Nanobody variants against an ABM domain-containing protein

The target was an ABM domain-containing protein from Pseudomonadota.

Target sequence: MDGREDMSKGAFVVIAEFRVKPDAMDAFLDAARDDARHSVQDEPGCQQFDVVRPETGNNVVFYEVYDDRQAFDDHLKTPHLDRFREAFPALIEEELPVRFLNRQWL

Starting nanobody, numbered sequentially rather than by an antibody scheme: EVQLVESGGGLVQPGGSLTLSCAASGSTFSFNLMAWYRQAPGKKRELVAGISAGGGTKYMDSVKGRFTISRDNAKNSVYLQMNSLRAEDTAVYYCTASVTYSYKGPESAYWGQGTLVTVSS

This is the structural model for those sequences.
Amino acid sequence: MDGREDMSKGAFVVIAEFRVKPDAMDAFLDAARDDARHSVQDEPGCQQFDVVRPETGNNVVFYEVYDDRQAFDDHLKTPHLDRFREAFPALIEEELPVRFLNRQWL
Amino acid sequence: EVQLVESGGGLVQPGGSLTLSCAASGSTFSFNLMAWYRQAPGKKRELVAGISAGGGTKYMDSVKGRFTISRDNAKNSVYLQMNSLRAEDTAVYYCTASVTYSYKGPESAYWGQGTLVTVSS
């Protein structure tokens, strides 16, 4: 196996979803961008952090990929997540259940 | 399956102290939020105190300075030190643990069965 072994099966995937207030989408996406960028930049165990939206409606979805469970546990303690956690609750109507998944293949 | 088990409730005099403990078992994941809620008869359930995995805390106004929440991430446990107890603190106290990032997602939280705290002379 070449240098892709770090991204093979066993990667830990997290899906988070938020229903954002209609007038707060720009602010929410700004806060989410800060969290996503620092996660990829500052966390050795964060492989990917996509901020995406359904084609319709006011939901935003995070698709997060970590090396393993410990890497996600480390993410929970970061200062950039603390900043996001303080910023976003006023911007949403609802936070949907978080899903934990194991990537099977690339 | 995740199970939360509370302990430490009981009968105490006004001005007294109690420590509530809660251990989460059956989880292979850390919880982002752990919290204590309470519900008195005929009243709405209310958030008493919460603590994030990073140690950030939140308290309802009426308990600030009297209650202290703490957690042990390695044991998936949360504690509530309750000092200077008052009659209005009488309630069933529930431990919660959630993977969500905010307290606005209660459907995602695991709940304990509750432990009764009675403050009475």

All structures and outcomes here came from computational prediction, and none was measured in an experiment.

1. Ser52→Thr/Lys104→Leu made a far poorer predicted binder, and the start remained the running best. Ser52 in CDR2 had rested against target Arg85, while Lys104 in CDR3 had hydrogen-bonded to the target backbone at Pro89 and Ile92. Leucine removed a positive charge near target Lys21, but its side chain could not donate those bonds. No reliable complex was modelled, and the two effects could not be separated.

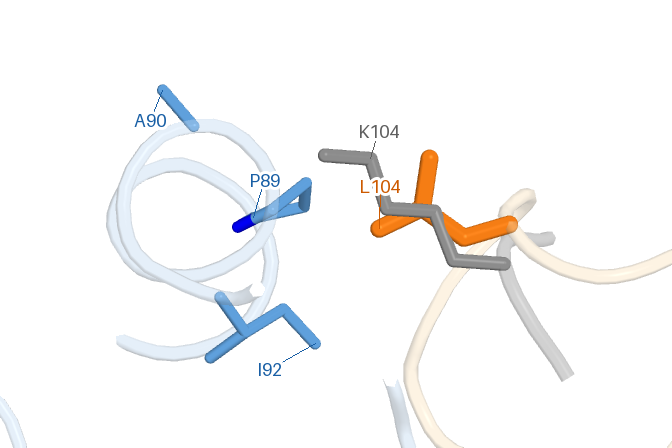
Lys104→Leu near target Pro89, Ala90 and Ile92, with the old side chain gray, the new one orange and target residues blue. Only one of the repeated predictions is pictured each time, with dashes for its possible hydrogen bonds; a bond that most other predictions lack is treated as absent in the text.

2. With Leu33→Gln/Gly54→Met, predicted affinity fell sharply. Leu33 in CDR1 had only grazed target Arg85, as Gly54 in CDR2 had target Leu76 and Lys77. Such light contacts did not explain why the variant lacked a dependable pose. The mutations may have disturbed the shape of the loops, and neither was kept.

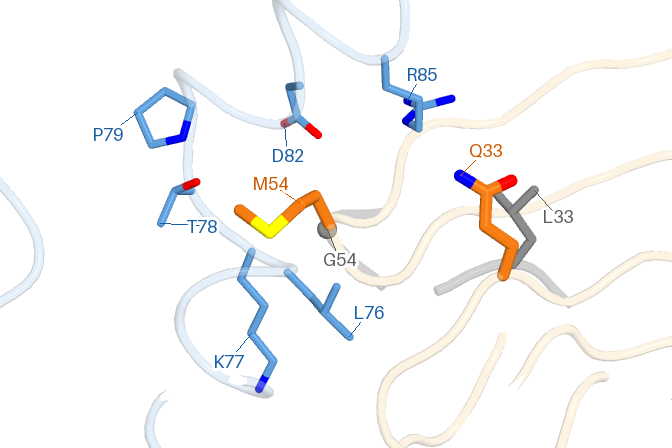
Leu33→Gln/Gly54→Met laid onto the earlier pose, near target Leu76, Lys77 and Arg85.

3. Asn32→Asp/Tyr101→Leu was computed to be strongly unfavorable and was dropped. Asn32 in CDR1 had touched target Leu76, and Tyr101 in CDR3 had sat among target Ala16, Phe18, Leu81 and Phe88. The variant could not be placed with confidence. Leucine may have filled the hydrophobic site less well than a ring, or aspartate may have been unwelcome beside a nonpolar surface.

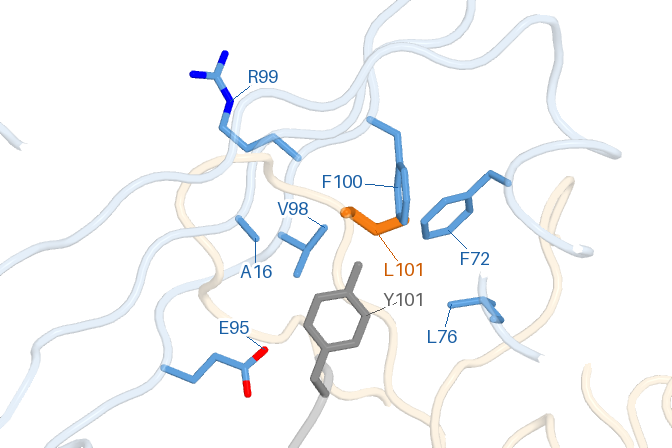
Tyr101→Leu superposed on the earlier pose, with target Ala16, Phe72, Leu76 and Val98.

4. Ser30→Ile gave a predicted gain and became the running best. In CDR1, serine had hydrogen-bonded to target Asp73 through both side chain and backbone. Isoleucine instead lay against Asp73 and Leu76 on the target helix, while binder Phe29 lost contact with target Phe100. Covering nonpolar surface on this helix appeared to be worth more than the serine's bonds.

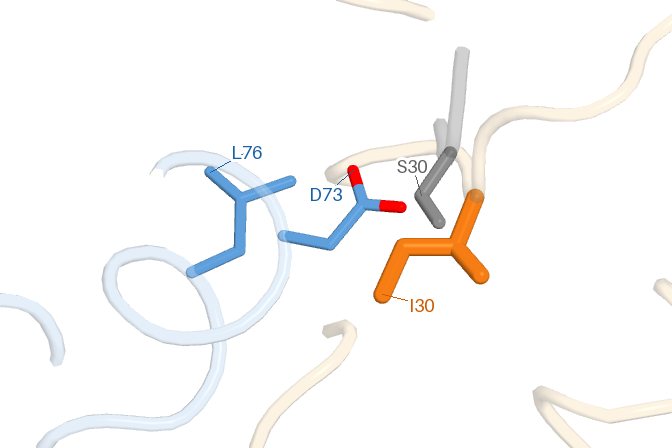
Ser30→Ile beside target Asp73 and Leu76.

5. Ala53→Gln brought a large predicted loss and was discarded. The alanine's methyl group in CDR2 had met target Leu76, whereas the glutamine variant had no trustworthy pose. A longer side chain probably did not fit so close to the helix.

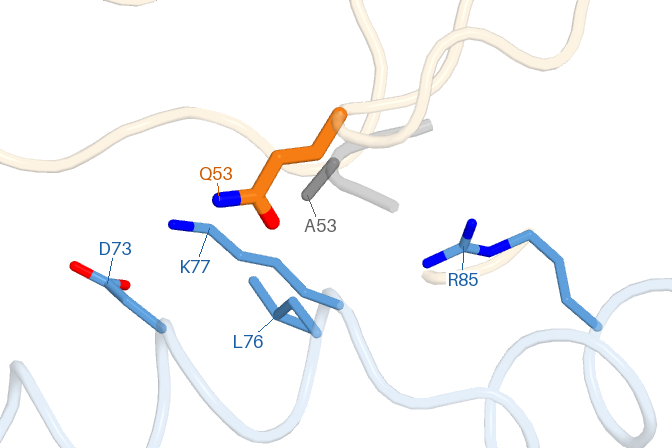
Ala53→Gln with target Asp73, Leu76, Lys77 and Arg85.

6. After Ala53→Glu, predicted affinity fell steeply, so alanine stayed. No convincing complex emerged to show what replaced the contact with target Leu76. Negative charge near target Asp73 could have added a penalty, but the similar result with neutral glutamine pointed to size as the shared problem.

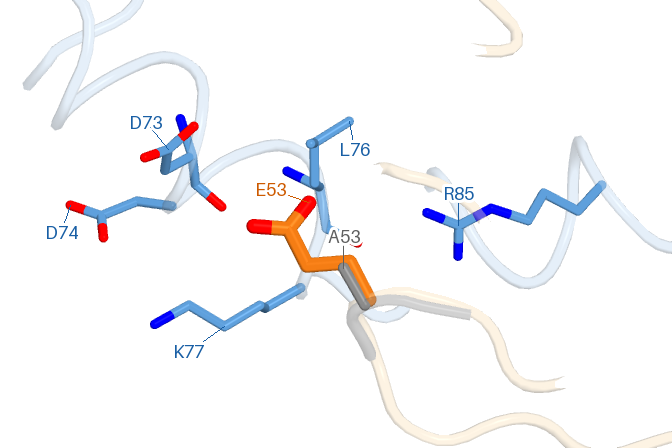
Ala53→Glu laid onto the earlier pose, near target Asp73, Asp74, Leu76 and Lys77.

7. Asn32→Leu/Gly105→Arg produced a better predicted binder, and both mutations joined Ile30 in the running best. Asn32 had touched target Leu76 and hydrogen-bonded to Arg85; leucine traded that bond for a wider hydrophobic patch of target Phe72, Leu76, Val98 and Phe100. In CDR3, Gly105 had scarcely reached target Glu95, whereas arginine formed a salt bridge with Glu94 on the same acidic strand. Either change could have supplied the gain.

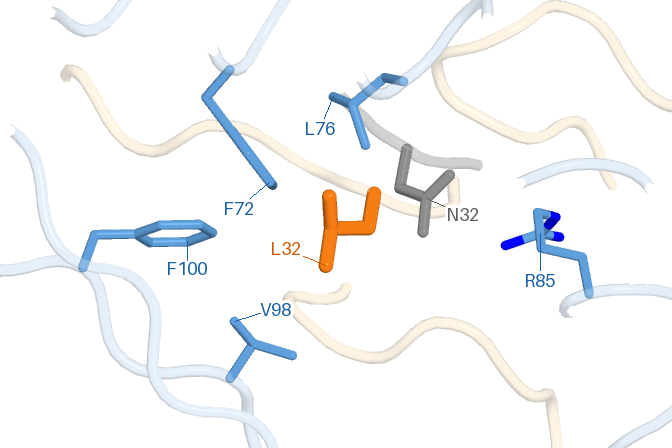
Asn32→Leu among target Phe72, Leu76, Arg85, Val98 and Phe100.

8. Ile30→Glu/Ala53→Ile was computed to be highly unfavorable and was not retained. In the running best, Ile30 lay against target Phe12, Arg69, Phe72 and Phe100, and Ala53 just brushed target Leu76. The variant's placement was uncertain. A carboxylate among aromatic rings and added bulk at binder position 53 were both plausible causes.

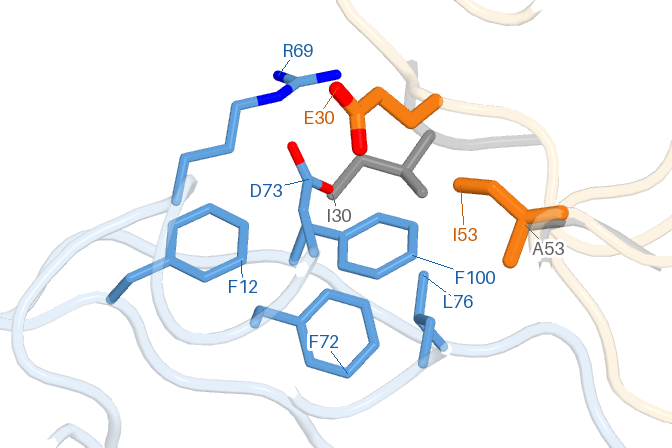
Ile30→Glu/Ala53→Ile overlaid on the earlier pose, with target Phe12, Arg69, Phe72, Leu76 and Phe100.

9. Ser102→Tyr made a much poorer predicted binder, leaving the running best unchanged. This CDR3 serine had touched target Phe88 and hydrogen-bonded to target Glu95 with both backbone and side chain. Tyrosine yielded no dependable pose. Its hydroxyl sits much farther from the backbone, so it probably could not reproduce the side-chain bond, and its ring may have crowded the site.

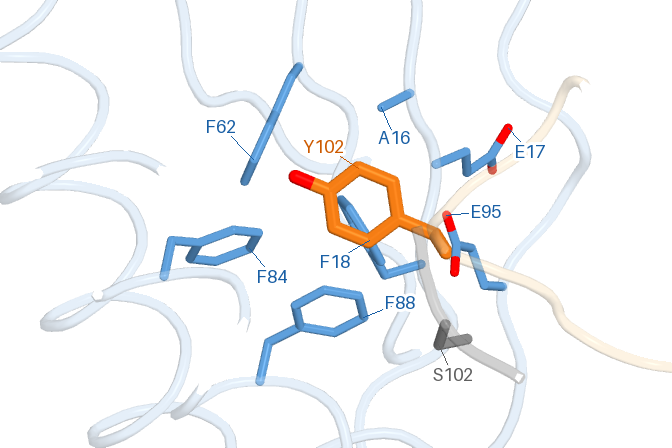
Ser102→Tyr laid onto the earlier pose, near target Phe18, Phe84, Phe88 and Glu95.

10. Ala53→Met led to a large predicted loss and was set aside. Alanine's contact with target Leu76 had been marginal, yet the methionine variant could not be positioned reliably. Since a flexible nonpolar residue fared like glutamine and glutamate, limited room was a likelier explanation than polarity.

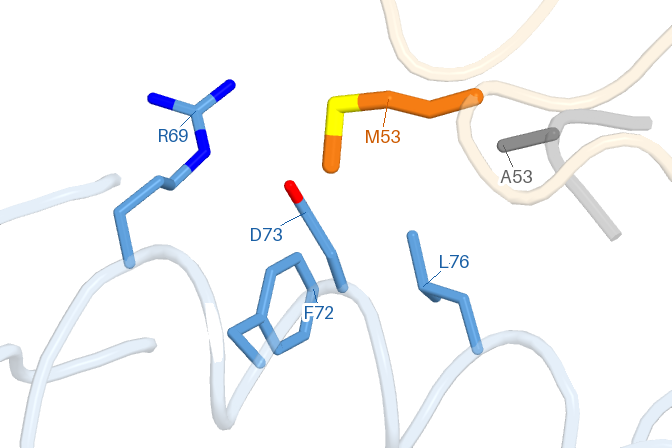
Ala53→Met with target Arg69, Phe72, Asp73 and Leu76.

11. With Tyr101→Gly, predicted affinity fell a long way, and tyrosine was kept. It had nestled against target Leu81, Phe88 and Val98, with backbone hydrogen bonds to target Arg85 and Glu95. Glycine could in principle still make those bonds, but no credible complex was modelled. This suggested that the ring anchored CDR3, although glycine's flexibility may also have contributed.

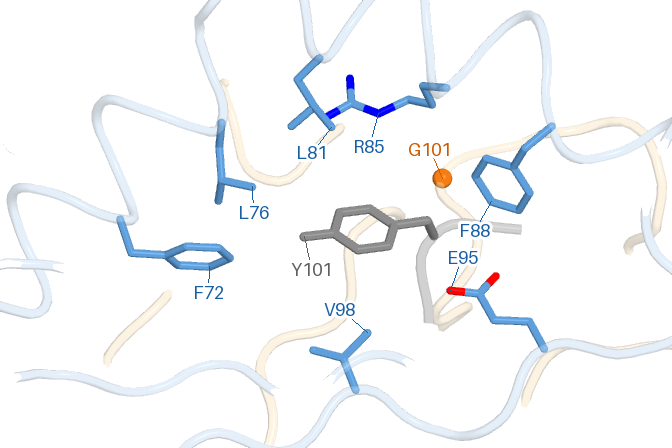
Tyr101→Gly amid target Leu81, Arg85, Phe88, Glu95 and Val98.

12. Gly56→Ser/Thr100→Asn was computed to be favorable, and the pair entered the running best. Gly56 in CDR2 had made no consistent contact, whereas serine touched target Asp82 and hydrogen-bonded to Glu86. In CDR3, Asn100 kept threonine's packing against target Glu95 and added hydrogen bonds to that residue and the backbone of target Leu96. Both new side chains offered donors to an acceptor-rich surface, and neither could be credited alone.

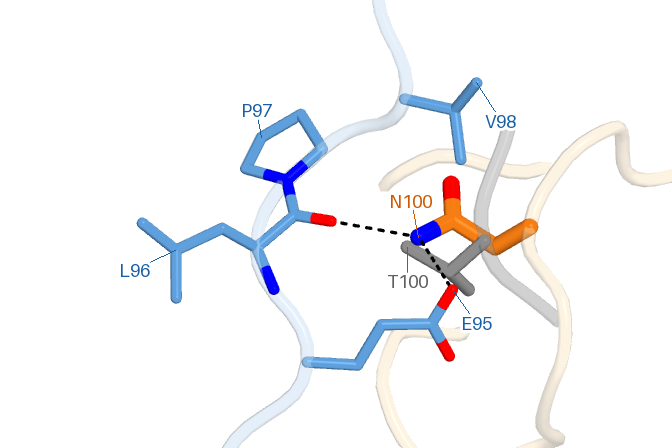
Thr100→Asn alongside target Glu95, Leu96, Pro97 and Val98.

13. Tyr101→Arg/Ser102→Asp caused a heavy predicted loss and was dropped. Tyr101 had contacted target Ala16, Phe18, Leu81, Phe84, Phe88 and Val98 and hydrogen-bonded to Glu64, while binder Ser102 had bonded to target Glu95. With no reliable pose, the cause could only be inferred: arginine would bring charge into a mostly hydrophobic site, and aspartate would face another carboxylate.

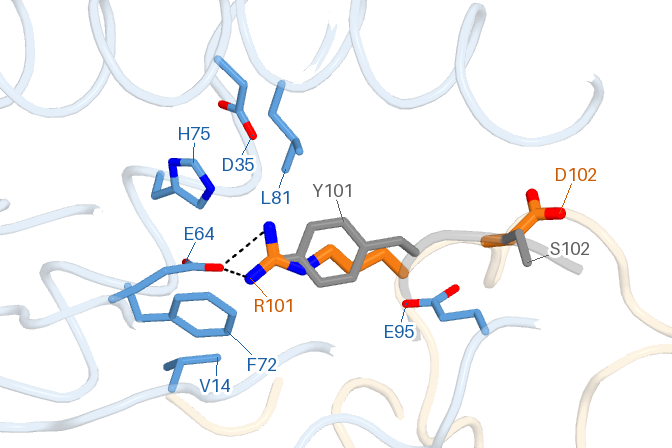
Tyr101→Arg/Ser102→Asp with target Asp35, Glu64, Phe72, Leu81 and Glu95.

14. Tyr103→Trp gave a far poorer predicted binder and was not carried forward. The CDR3 tyrosine had only skimmed target Arg85, and tryptophan found no lasting partner, so local contacts explained little. CDR1 changed, however: Phe29 lost target Arg69, and Ile30 lost target Leu76 and its backbone bond to Asp73, while binder Leu32 gained target Phe72, Val98 and Phe100. The larger ring may have altered how the whole nanobody sat.

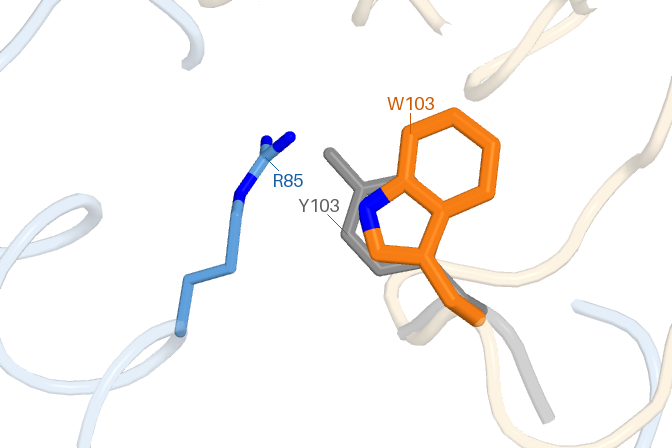
Tyr103→Trp shown with target Arg85.

15. Phe29→Tyr/Tyr101→Asn was computed to be very unfavorable, and the running best stood. Phe29 in CDR1 had leaned on target Arg69, and binder Tyr101 had occupied its hydrophobic site. The variant's binding mode was unresolved. Loss of the ring at 101 fitted the earlier results there, though a cost from the new hydroxyl at 29 could not be excluded.

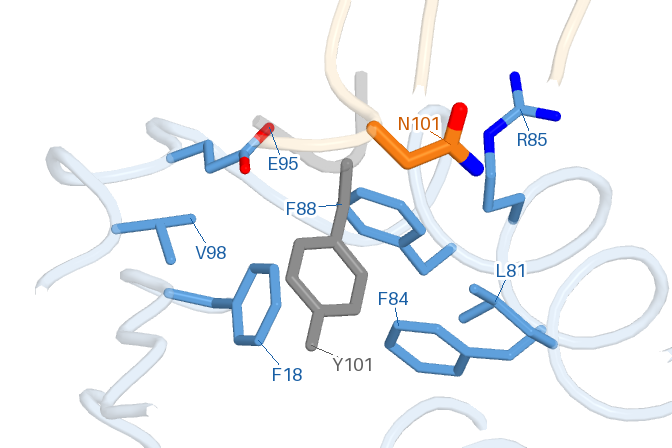
Tyr101→Asn superposed on the earlier pose, among target Phe18, Leu81, Phe84, Phe88 and Val98.

16. After Phe29→Asp, predicted affinity fell, and phenylalanine was retained. The ring had packed against target Arg69, but aspartate hardly reached either Arg69 or target Phe100 and formed no salt bridge. Binder Ile30 also shifted from target Asp73 and Leu76 toward Phe12, Arg69 and Phe100. A broad aromatic face seemed to suit this arginine better than a short acidic side chain.

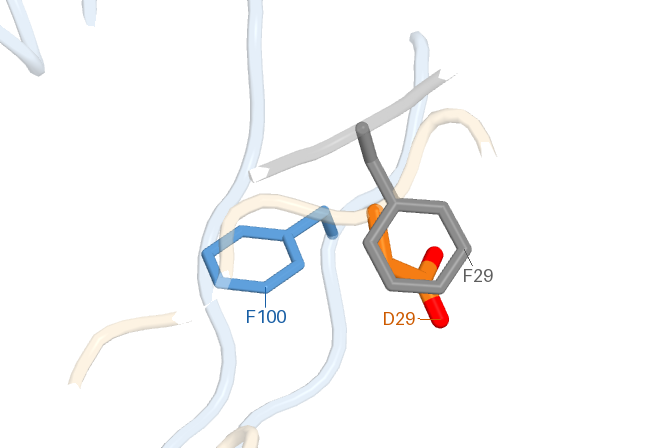
Phe29→Asp near target Phe100, with the earlier binder laid onto the new pose.

17. Asn100→Lys resulted in a large predicted loss and was discarded. Asparagine had hydrogen-bonded to target Glu95 and the Leu96 backbone, whereas the lysine variant had no well-defined pose. Although lysine complements glutamate in charge, it was probably too long for a position that had accommodated the compact threonine and asparagine.

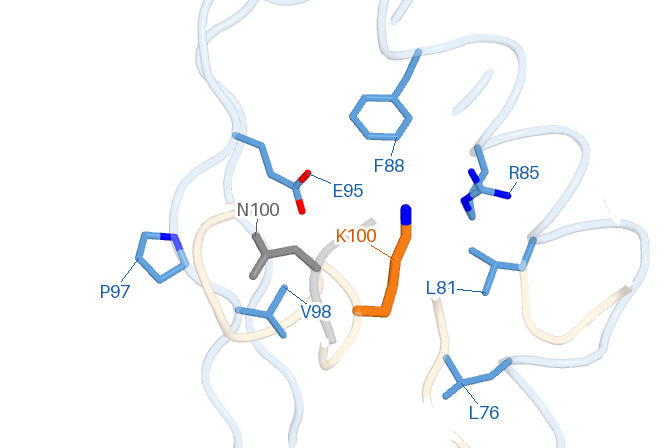
Asn100→Lys overlaid on the earlier pose, with target Arg85, Phe88, Glu95 and Pro97.

18. With Leu32→Asn, predicted affinity rose, and the variant became the running best. Leucine had by then lain against target Leu76, Leu81 and Arg85. Asparagine kept the Leu76 contact and hydrogen-bonded to Arg85, which also gained a bond and packing from binder Ser52. This polar network apparently outweighed the contacts lost between binder Leu33 and target Arg85, and between binder Tyr101 and target Phe18 and Glu64. The reversion hinted that Arg105 had driven the gain in step 7, though the background had since changed.

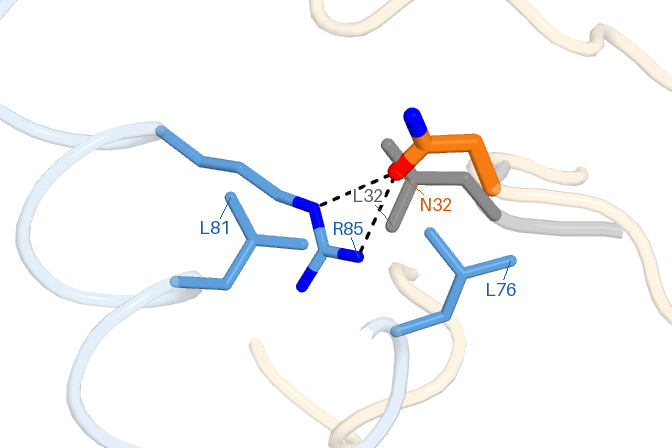
Leu32→Asn beside target Leu76, Leu81 and Arg85.

The design from step 18 ranked highest overall. It carried Ser30→Ile/Gly56→Ser/Thr100→Asn/Gly105→Arg, had a confidently modelled interface, and was a far better predicted binder than the start.

Final sequence: EVQLVESGGGLVQPGGSLTLSCAASGSTFIFNLMAWYRQAPGKKRELVAGISAGGSTKYMDSVKGRFTISRDNAKNSVYLQMNSLRAEDTAVYYCTASVNYSYKRPESAYWGQGTLVTVSS

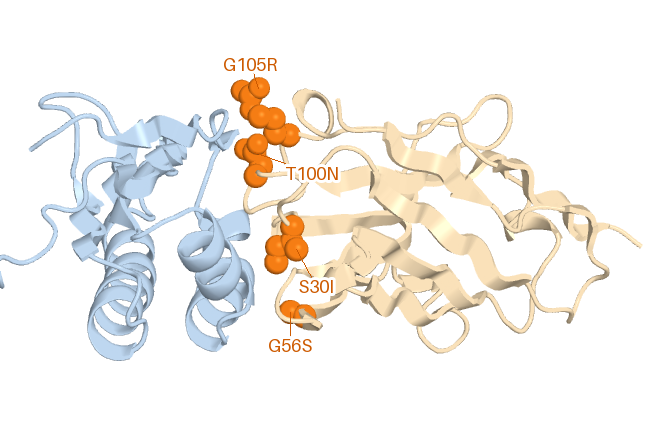
The whole final complex, with the target pale blue, the binder pale orange and side chains that differ from the start as orange spheres.

Against this target, the predictions favored a CDR3 that paired a hydrophobic anchor with polar contacts along an acidic strand. They preferred aromatic Tyr101 against target Ala16, Leu81, Phe88 and Val98, flanked by short hydrogen-bonding residues, Asn100 and Ser102, at target Glu95. In the best model, two long basic side chains completed the loop's contacts, with Lys104 against target Pro89 and Ile92, and Arg105 paired with target Glu94.

Along the target's helices, the predictions favored aromatic Phe29 at target Arg69, hydrophobic Ile30 and small Ala53 at target Leu76, and compact polar residues at binder positions 32, 52 and 56 around target Asp82 and Arg85. Support for binder positions 52, 56, 104 and 105 rested on modelled contacts and paired mutations only. The predictions argued against enlarging binder Ala53, Ser102 or Tyr103, removing the ring at 29 or 101, or adding charge at 29 or 100 merely because an opposite charge lay nearby.